Designing a nanobody against toxin ParE3

The target is toxin ParE3 from Hyphomicrobiales: MAAQLFFTEAAQADLDQLFAWIAARAGEERARAYVGRIERACHGLLPFPQPVTARDDVRPGLRIVGFERRVSIAFTVRGGDVIVLRILYAGRNLGGAFGPEA

The starting nanobody, numbered sequentially rather than by an antibody scheme, is: QVQLQESGGGLVQAGGSLRLSCAASAALSRFYVVGWYRQAPGKERAAAAAALDDGRTRAADSVKGRFTISRDNAKNTVYLQMNSLKPEDTAVYYCAASRGGRSGKYYWGQGTQVTVSS

Predicted starting complex, target first:
């Protein structure tokens, strides 16, 4: 019986796209460092899911926490596990990220 | 793989103290999060305290002010100092750690029993 952190395929793709976007503008070293800090922040959620913004109006069970003002980590908690759903960088919105079954 | 070994559990009277130790087979500096979880009889496992690699620590409300987590990177050991113990602290205590990445895997120790008698 273990608590775990999962990244959905969409969240993994979000991280890959963010890496590529930063690498193109600021180099791979900075991109890797920034994405690594986001991953670390996600792991920090597991022991104690922090007080976060509930967005059940967008999707039942959705929780949002900010990272360094430019990133939103969208996640849910199921059975003690944390499931990272999306990593949203500035200029993206929740409506586009969480459409009906899309 | 990483191994975690707990020690320091036992029987103690209410109001007493115990110090749990968790020895890691890999450098503690390689873990994003280390912490202590506990599972009381008939209850789900829950985090008691955690230490992040940036020095921040966190504790459950039920143990704040009584439990202190610390880490000694030179000894690859995580400690849980438990003071003012109560019968409700009776549980199996597990050391846990995550190295990060996208796998989400936590490494777990085998657990150590803490029993607080009245």
């Amino acid at each position: 019986m273990a608590a775990q952190l999962f990244f959905t395929e969409a969240a993994q793709a979000d991280l890959d796209q963010l890496f590529a976007w930063i690498a193109a503008r600021a180099g791979e070293e900075r991109a890797r460092a920034y994405v690594g800090r986001i991953e670390r922040a996600c792991h920090g959620l597991l022991p104690f899911p922090q007080p976060v913004t509930a967005r059940d109006d967008v999707r039942p069970g959705l929780r949002i926490v900010g990272f360094e003002r430019r990133v939103s980590i969208a996640f849910t908690v199921r059975g003690g596990d944390v499931i990272v759903l999306r990593i949203l960088y500035a200029g993206r919105n929740l409506g586009g990220a969480f459409g009906p079954e899309a | 793989q990483v191994q975690l070994q707990e020690s320091g559990g036992g029987l103690v009277q209410a109001g007493g103290s115990l110090r749990l130790s968790c020895a890691a087979s890999a450098a503690l500096s390689r873990f994003y999060v280390v912490g202590w979880y506990r599972q009381a009889p008939g209850k789900e496992r829950a985090a008691a305290a955690a230490a992040l690699d940036d020095g921040r620590t966190r504790a459950a409300d039920s143990v704040k002010g009584r439990f202190t987590i610390s880490r000694d990177n030179a000894k690859n050991t995580v400690y849980l100092q438990m003071n003012s113990l109560k019968p409700e602290d009776t549980a199996v205590y597990y050391c846990a750690a995550s190295r990060g990445g996208r796998s989400g895997k936590y490494y777990w120790g085998q657990g150590t029993q803490v029993t607080v008698s009245s």

All structures and changes in binding described here are computed predictions, not laboratory measurements.

Would you expect R102->V, in the binder's CDR3, to loosen its hold on the target? Yes, the predicted hold loosens. R102 lies against target F7, Q12 and L15, hydrogen-bonds to the Q12 backbone, and forms salt bridges with target D16 and E39. Valine has neither that reach nor that charge, which probably explains why the variant cannot be placed reliably on the target. The starting design remains the reference, the design to beat.

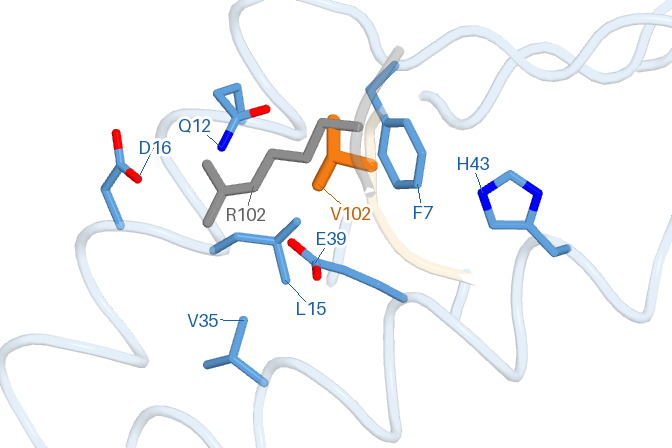
R102->V near target F7, Q12, L15, D16 and E39, with the old side chain in gray, the new one in orange and target residues in blue. Each close-up shows one of several predicted models, with close polar atoms joined by dashes; the description keeps to bonds found in a majority of the models.

How does the A50->M variant, altered in CDR2, fare against the reference? It is predicted to fare worse. The small A50 rests against target P47 and F48, whereas methionine leaves the binding arrangement uncertain. Although methionine is hydrophobic, there may be no room for it.

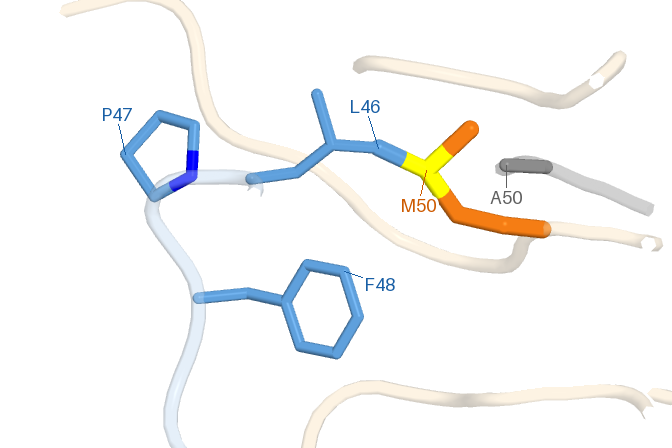
A50->M beside target L46, P47 and F48.

Does A50->R outperform the reference at binding? No, it underperforms in the prediction, again without a dependable placement. Arginine brings both length and charge to target P47 and F48. Together with methionine, it suggests that this spot needs a small side chain.

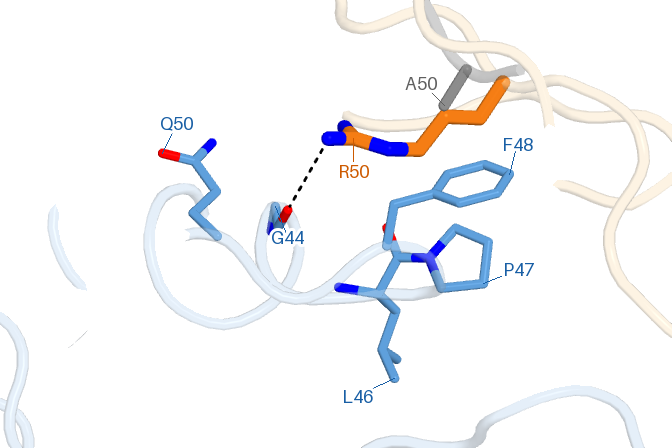
A50->R among target G44, L46, P47, F48 and Q50.

Would you expect R102->D and G104->S, made together in CDR3, to loosen the hold? Yes, the modelled hold loosens, and the binder's position becomes unclear. Aspartate puts a negative charge where arginine pairs with the acidic target D16 and E39, so repulsion is plausible. Serine adds a side chain where G104 hydrogen-bonds, backbone to backbone, with target L5. Either substitution could be responsible.

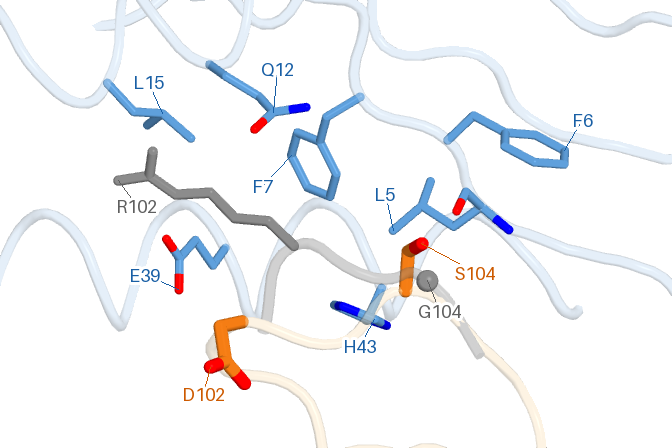
R102->D and G104->S, laid onto the earlier design's pose, near target L5, F7, Q12, L15 and E39.

How does D53->F, in CDR2, compare with the reference? It is predicted to fare better. D53 forms a salt bridge with target R40, while phenylalanine packs against that same arginine, and binder R102 gains packing with target E39. An exposed salt bridge competes with water, so a ring covering the arginine may be worth more. This variant becomes the reference.

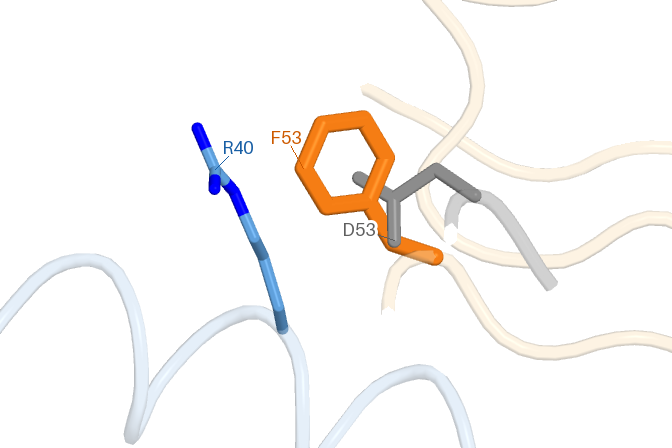
D53->F next to target R40.

Does Y106->L, in CDR3, outperform this new reference? Yes, its computed binding is better. Both side chains touch target A3 and L46, but L106 also makes a backbone hydrogen bond with A3. Binder V33 gains contact with target G44, while binder A60 loses target F48. Leucine may let the two backbones settle closer together, and it is carried forward with F53.

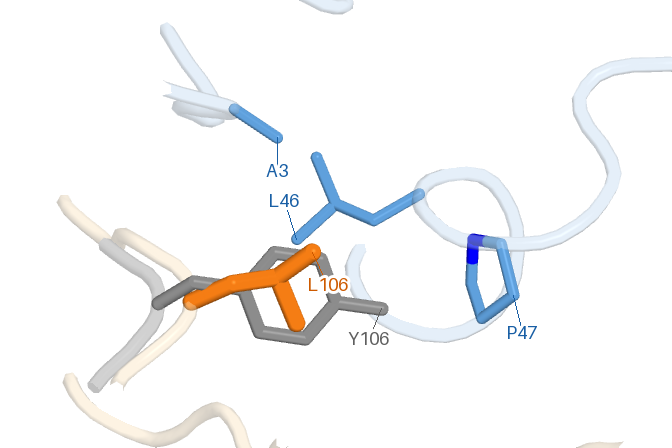
Y106->L with target A3, L46 and P47.

Would you expect G100->R, also in CDR3, to weaken the binder's grip? Yes, the predicted grip is far weaker. G100 only grazes target H43, and arginine finds no consistent partner. Binder Y32 gains packing and a hydrogen bond with target E39, but binder V33 and F53 lose target G44 and R37, respectively. Glycine may matter here for the loop shape it permits.

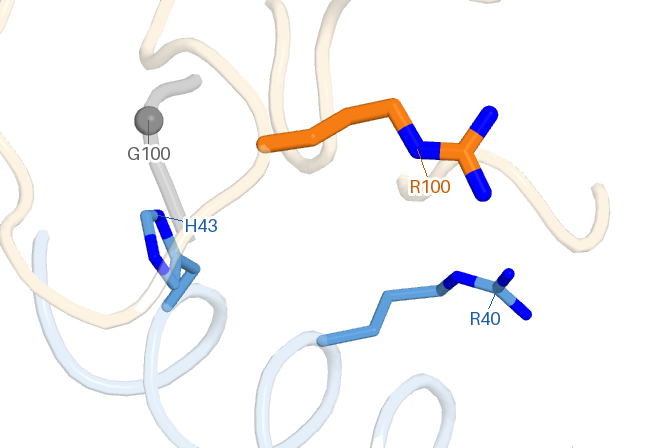
G100->R near target R40 and H43.

How does the V33->P variant, altered in CDR1, fare? Its predicted binding is worse. Proline touches target H43, G44 and P47 just as valine does, so the differences lie elsewhere. Binder Y32, A50 and L106 lose their packing with target H43, F48 and A3, respectively, though binder A60 regains F48. Proline's constrained backbone may shift how the binder sits.

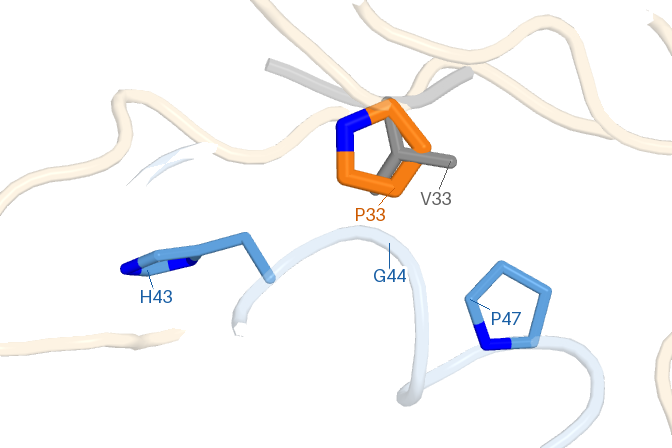
V33->P against target H43, G44 and P47.

Does F53->K, in CDR2, bind better than the reference? No, it is predicted to bind far worse. In the reference, F53 spans target R37, R40 and A41, whereas lysine keeps only R40. Binder V33 also loses target G44, and new contacts from binder Y32 and R99 do not compensate. A positive charge beside two arginines probably adds to the cost of losing the ring.

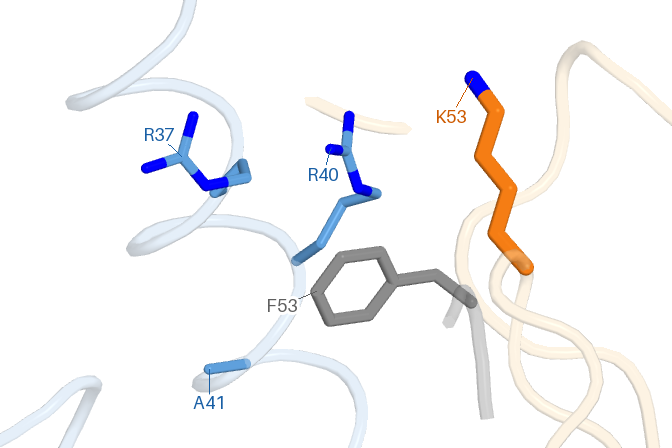
F53->K beside target R37, R40 and A41.

Would you expect G100->L, in CDR3, to loosen the hold? Yes, the computed hold loosens greatly, and no trustworthy arrangement emerges. Glycine's faint contact with target H43 cannot explain this. With both a charged and a hydrophobic replacement faring badly, the likely issue is space or backbone geometry.

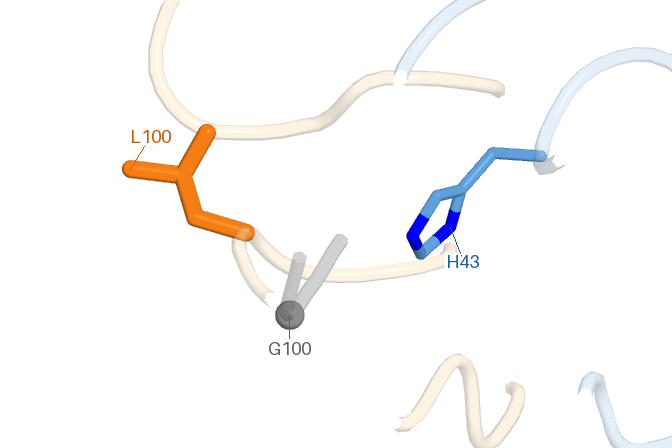
G100->L near target H43.

How does L106->I, in CDR3, measure up to the reference? It fares far worse in the prediction. Isoleucine still touches target A3 and L46, but the backbone hydrogen bond to A3 disappears. Binder V33, A50 and F53 also shed contacts, while binder A60 gains target F48. Isoleucine branches closer to the backbone than leucine does, which may hinder the pairing of the chains.

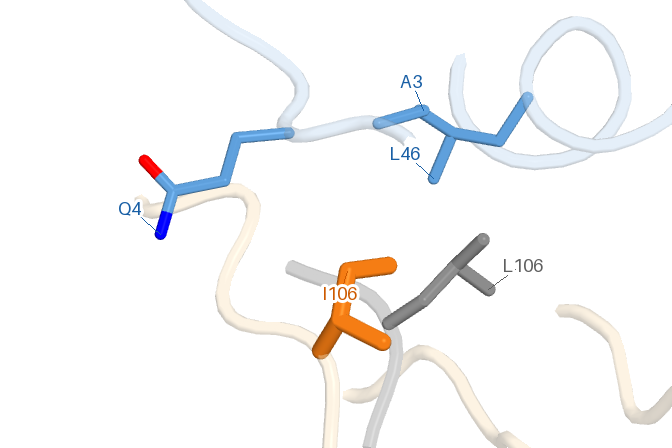
L106->I with target A3, Q4 and L46.

Does G104->D, in CDR3, outperform the reference? No, its predicted binding falls far short. The backbone bond to target L5 survives, binder R102 gains another with target F7, and binder Y32 meets target E39. However, binder V33, F53 and R102 lose packing with target G44, R37 and E39, respectively. Making room for aspartate may displace the binder.

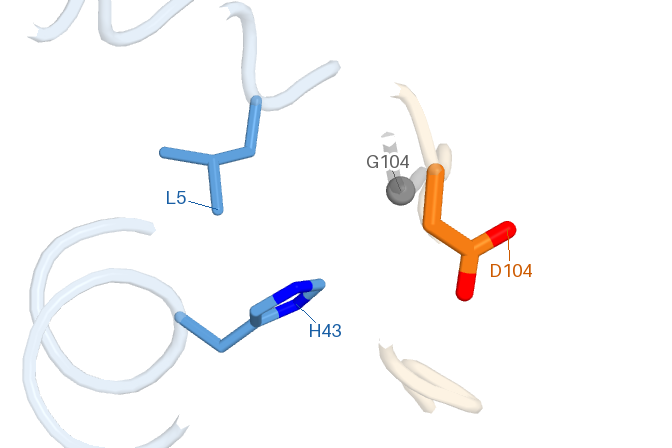
G104->D near target L5 and H43.

Would you expect F53->V, in CDR2, to weaken the grip? Yes, the modelled grip weakens. Valine reaches target R40 but misses R37 and A41, although binder Y32 gains contact with target E39 and the binder's G100 backbone bonds to target H43. Being hydrophobic seems insufficient here without the breadth of a ring.

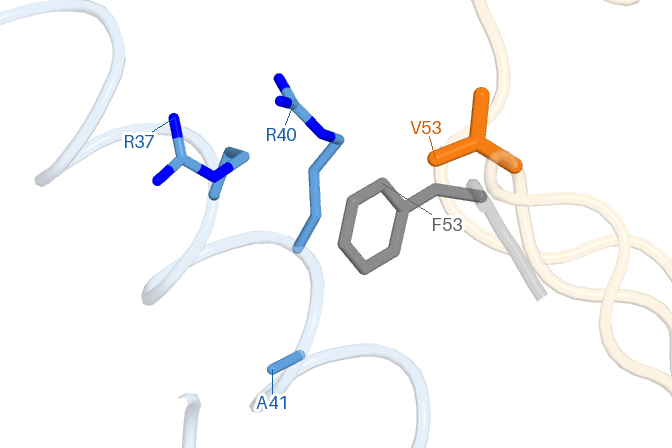
F53->V alongside target R37, R40 and A41.

How does a variant with R58->W in CDR2 and S103->Y in CDR3 fare? It is predicted to fare far worse. R58 leans on target F48 and S103 merely brushes target L5, but with both replaced the binder has no reliable placement. Either bulky ring could crowd the interface, and their effects cannot be separated.

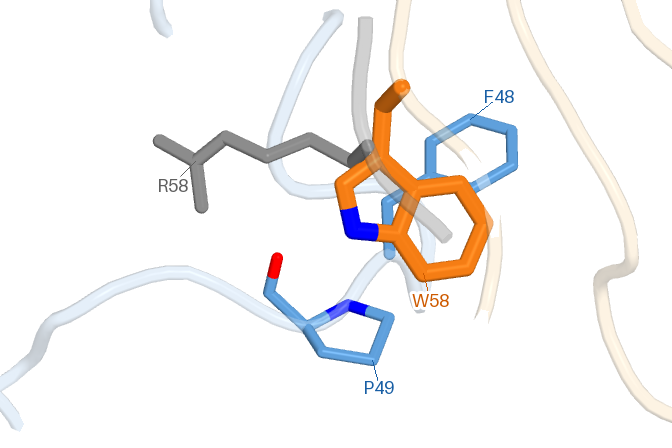
R58->W beside target F48 and P49.

Do F53->Y in CDR2 and S98->T in CDR3 together outperform the reference? No, they are predicted to underperform. T98 keeps serine's hydrogen bond to target H43 and adds contact with target L46, while binder R102 bonds to the backbone of target Q12. Yet Y53 touches only target R40, giving up R37 and A41, and binder V33 loses target G44. The lost packing may outweigh the gains, but neither substitution is tested alone.

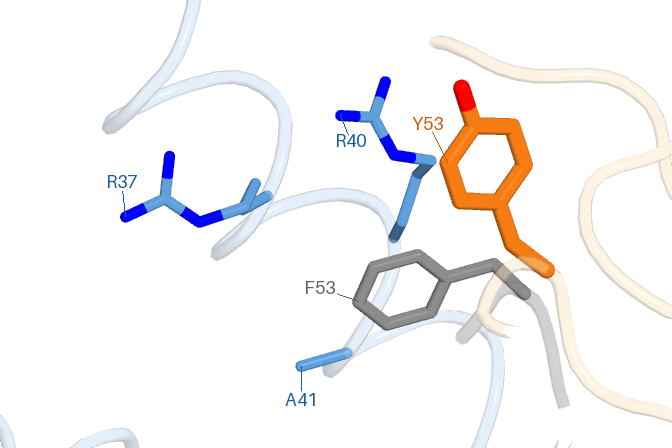
F53->Y near target R37, R40 and A41.

Would you expect Y32->D in CDR1 with R99->W in CDR3 to loosen the hold? No, the predicted hold tightens greatly. D32 keeps tyrosine's contacts with target R40 and H43 and adds a salt bridge to R40, which also gains hydrogen bonds to the backbones of binder S29 and F31. W99, like the arginine it replaces, hardly meets target H43. The network around R40 is a plausible cause, though the gain belongs to the pair. Both substitutions join the reference.

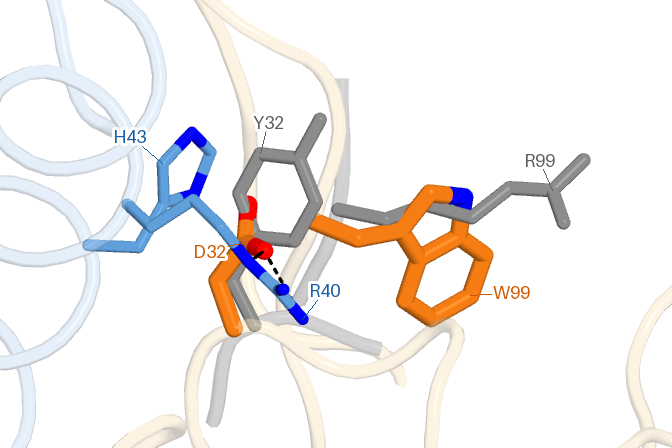
Y32->D and R99->W with target R40 and H43.

How does S103->K, in CDR3, fare against this reference? It fares about equally in the prediction. Serine skims target L5, F7 and H43, and lysine only skims L5 and H43, so neither seems to contribute much. The reference keeps S103.

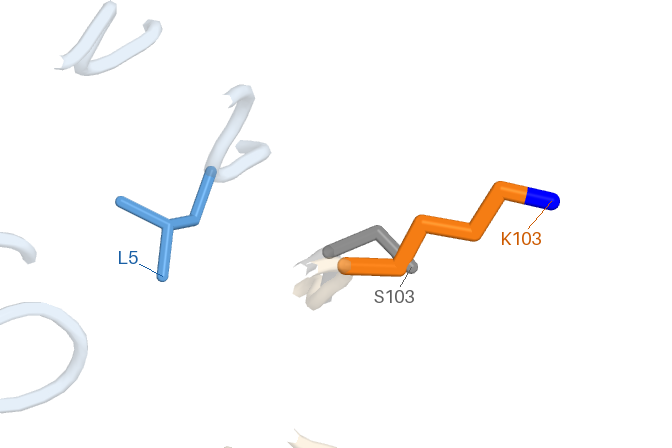
S103->K near target L5.

The best design overall carries Y32->D, D53->F, R99->W and Y106->L. It is predicted to bind far better than the start, with a confidently modelled interface, and its sequence is: QVQLQESGGGLVQAGGSLRLSCAASAALSRFDVVGWYRQAPGKERAAAAAALFDGRTRAADSVKGRFTISRDNAKNTVYLQMNSLKPEDTAVYYCAASWGGRSGKLYWGQGTQVTVSS

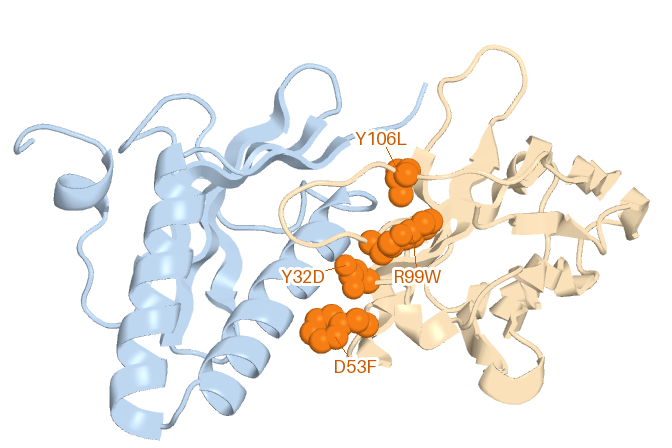
The whole final complex, with the target in pale blue, the binder in pale orange and the side chains that differ from the start as orange spheres.

What, then, does ParE3 want from a binder? The predictions favor surrounding target R40, with a phenylalanine at binder position 53 that also covers target R37 and A41, and an acidic D32 supported by backbone bonds from binder S29 and F31. The evidence for D32 comes only in company with W99. Around target P47 and F48, they favor a small A50 and valine over proline at binder position 33. Binder S98 and the backbone of G101 supply hydrogen bonds to target H43.

In CDR3, the predictions also favor a long, positive R102 reaching target D16 and E39, glycines at 100 and 104, and leucine at 106, with the backbones of G104 and L106 pairing with target L5 and A3. They disfavor long side chains at binder position 50, charged or small ones at 53, and isoleucine at 106. Light contact is a poor guide to what can change: binder position 103 accepts lysine, yet both replacements of G100 sharply reduce predicted binding.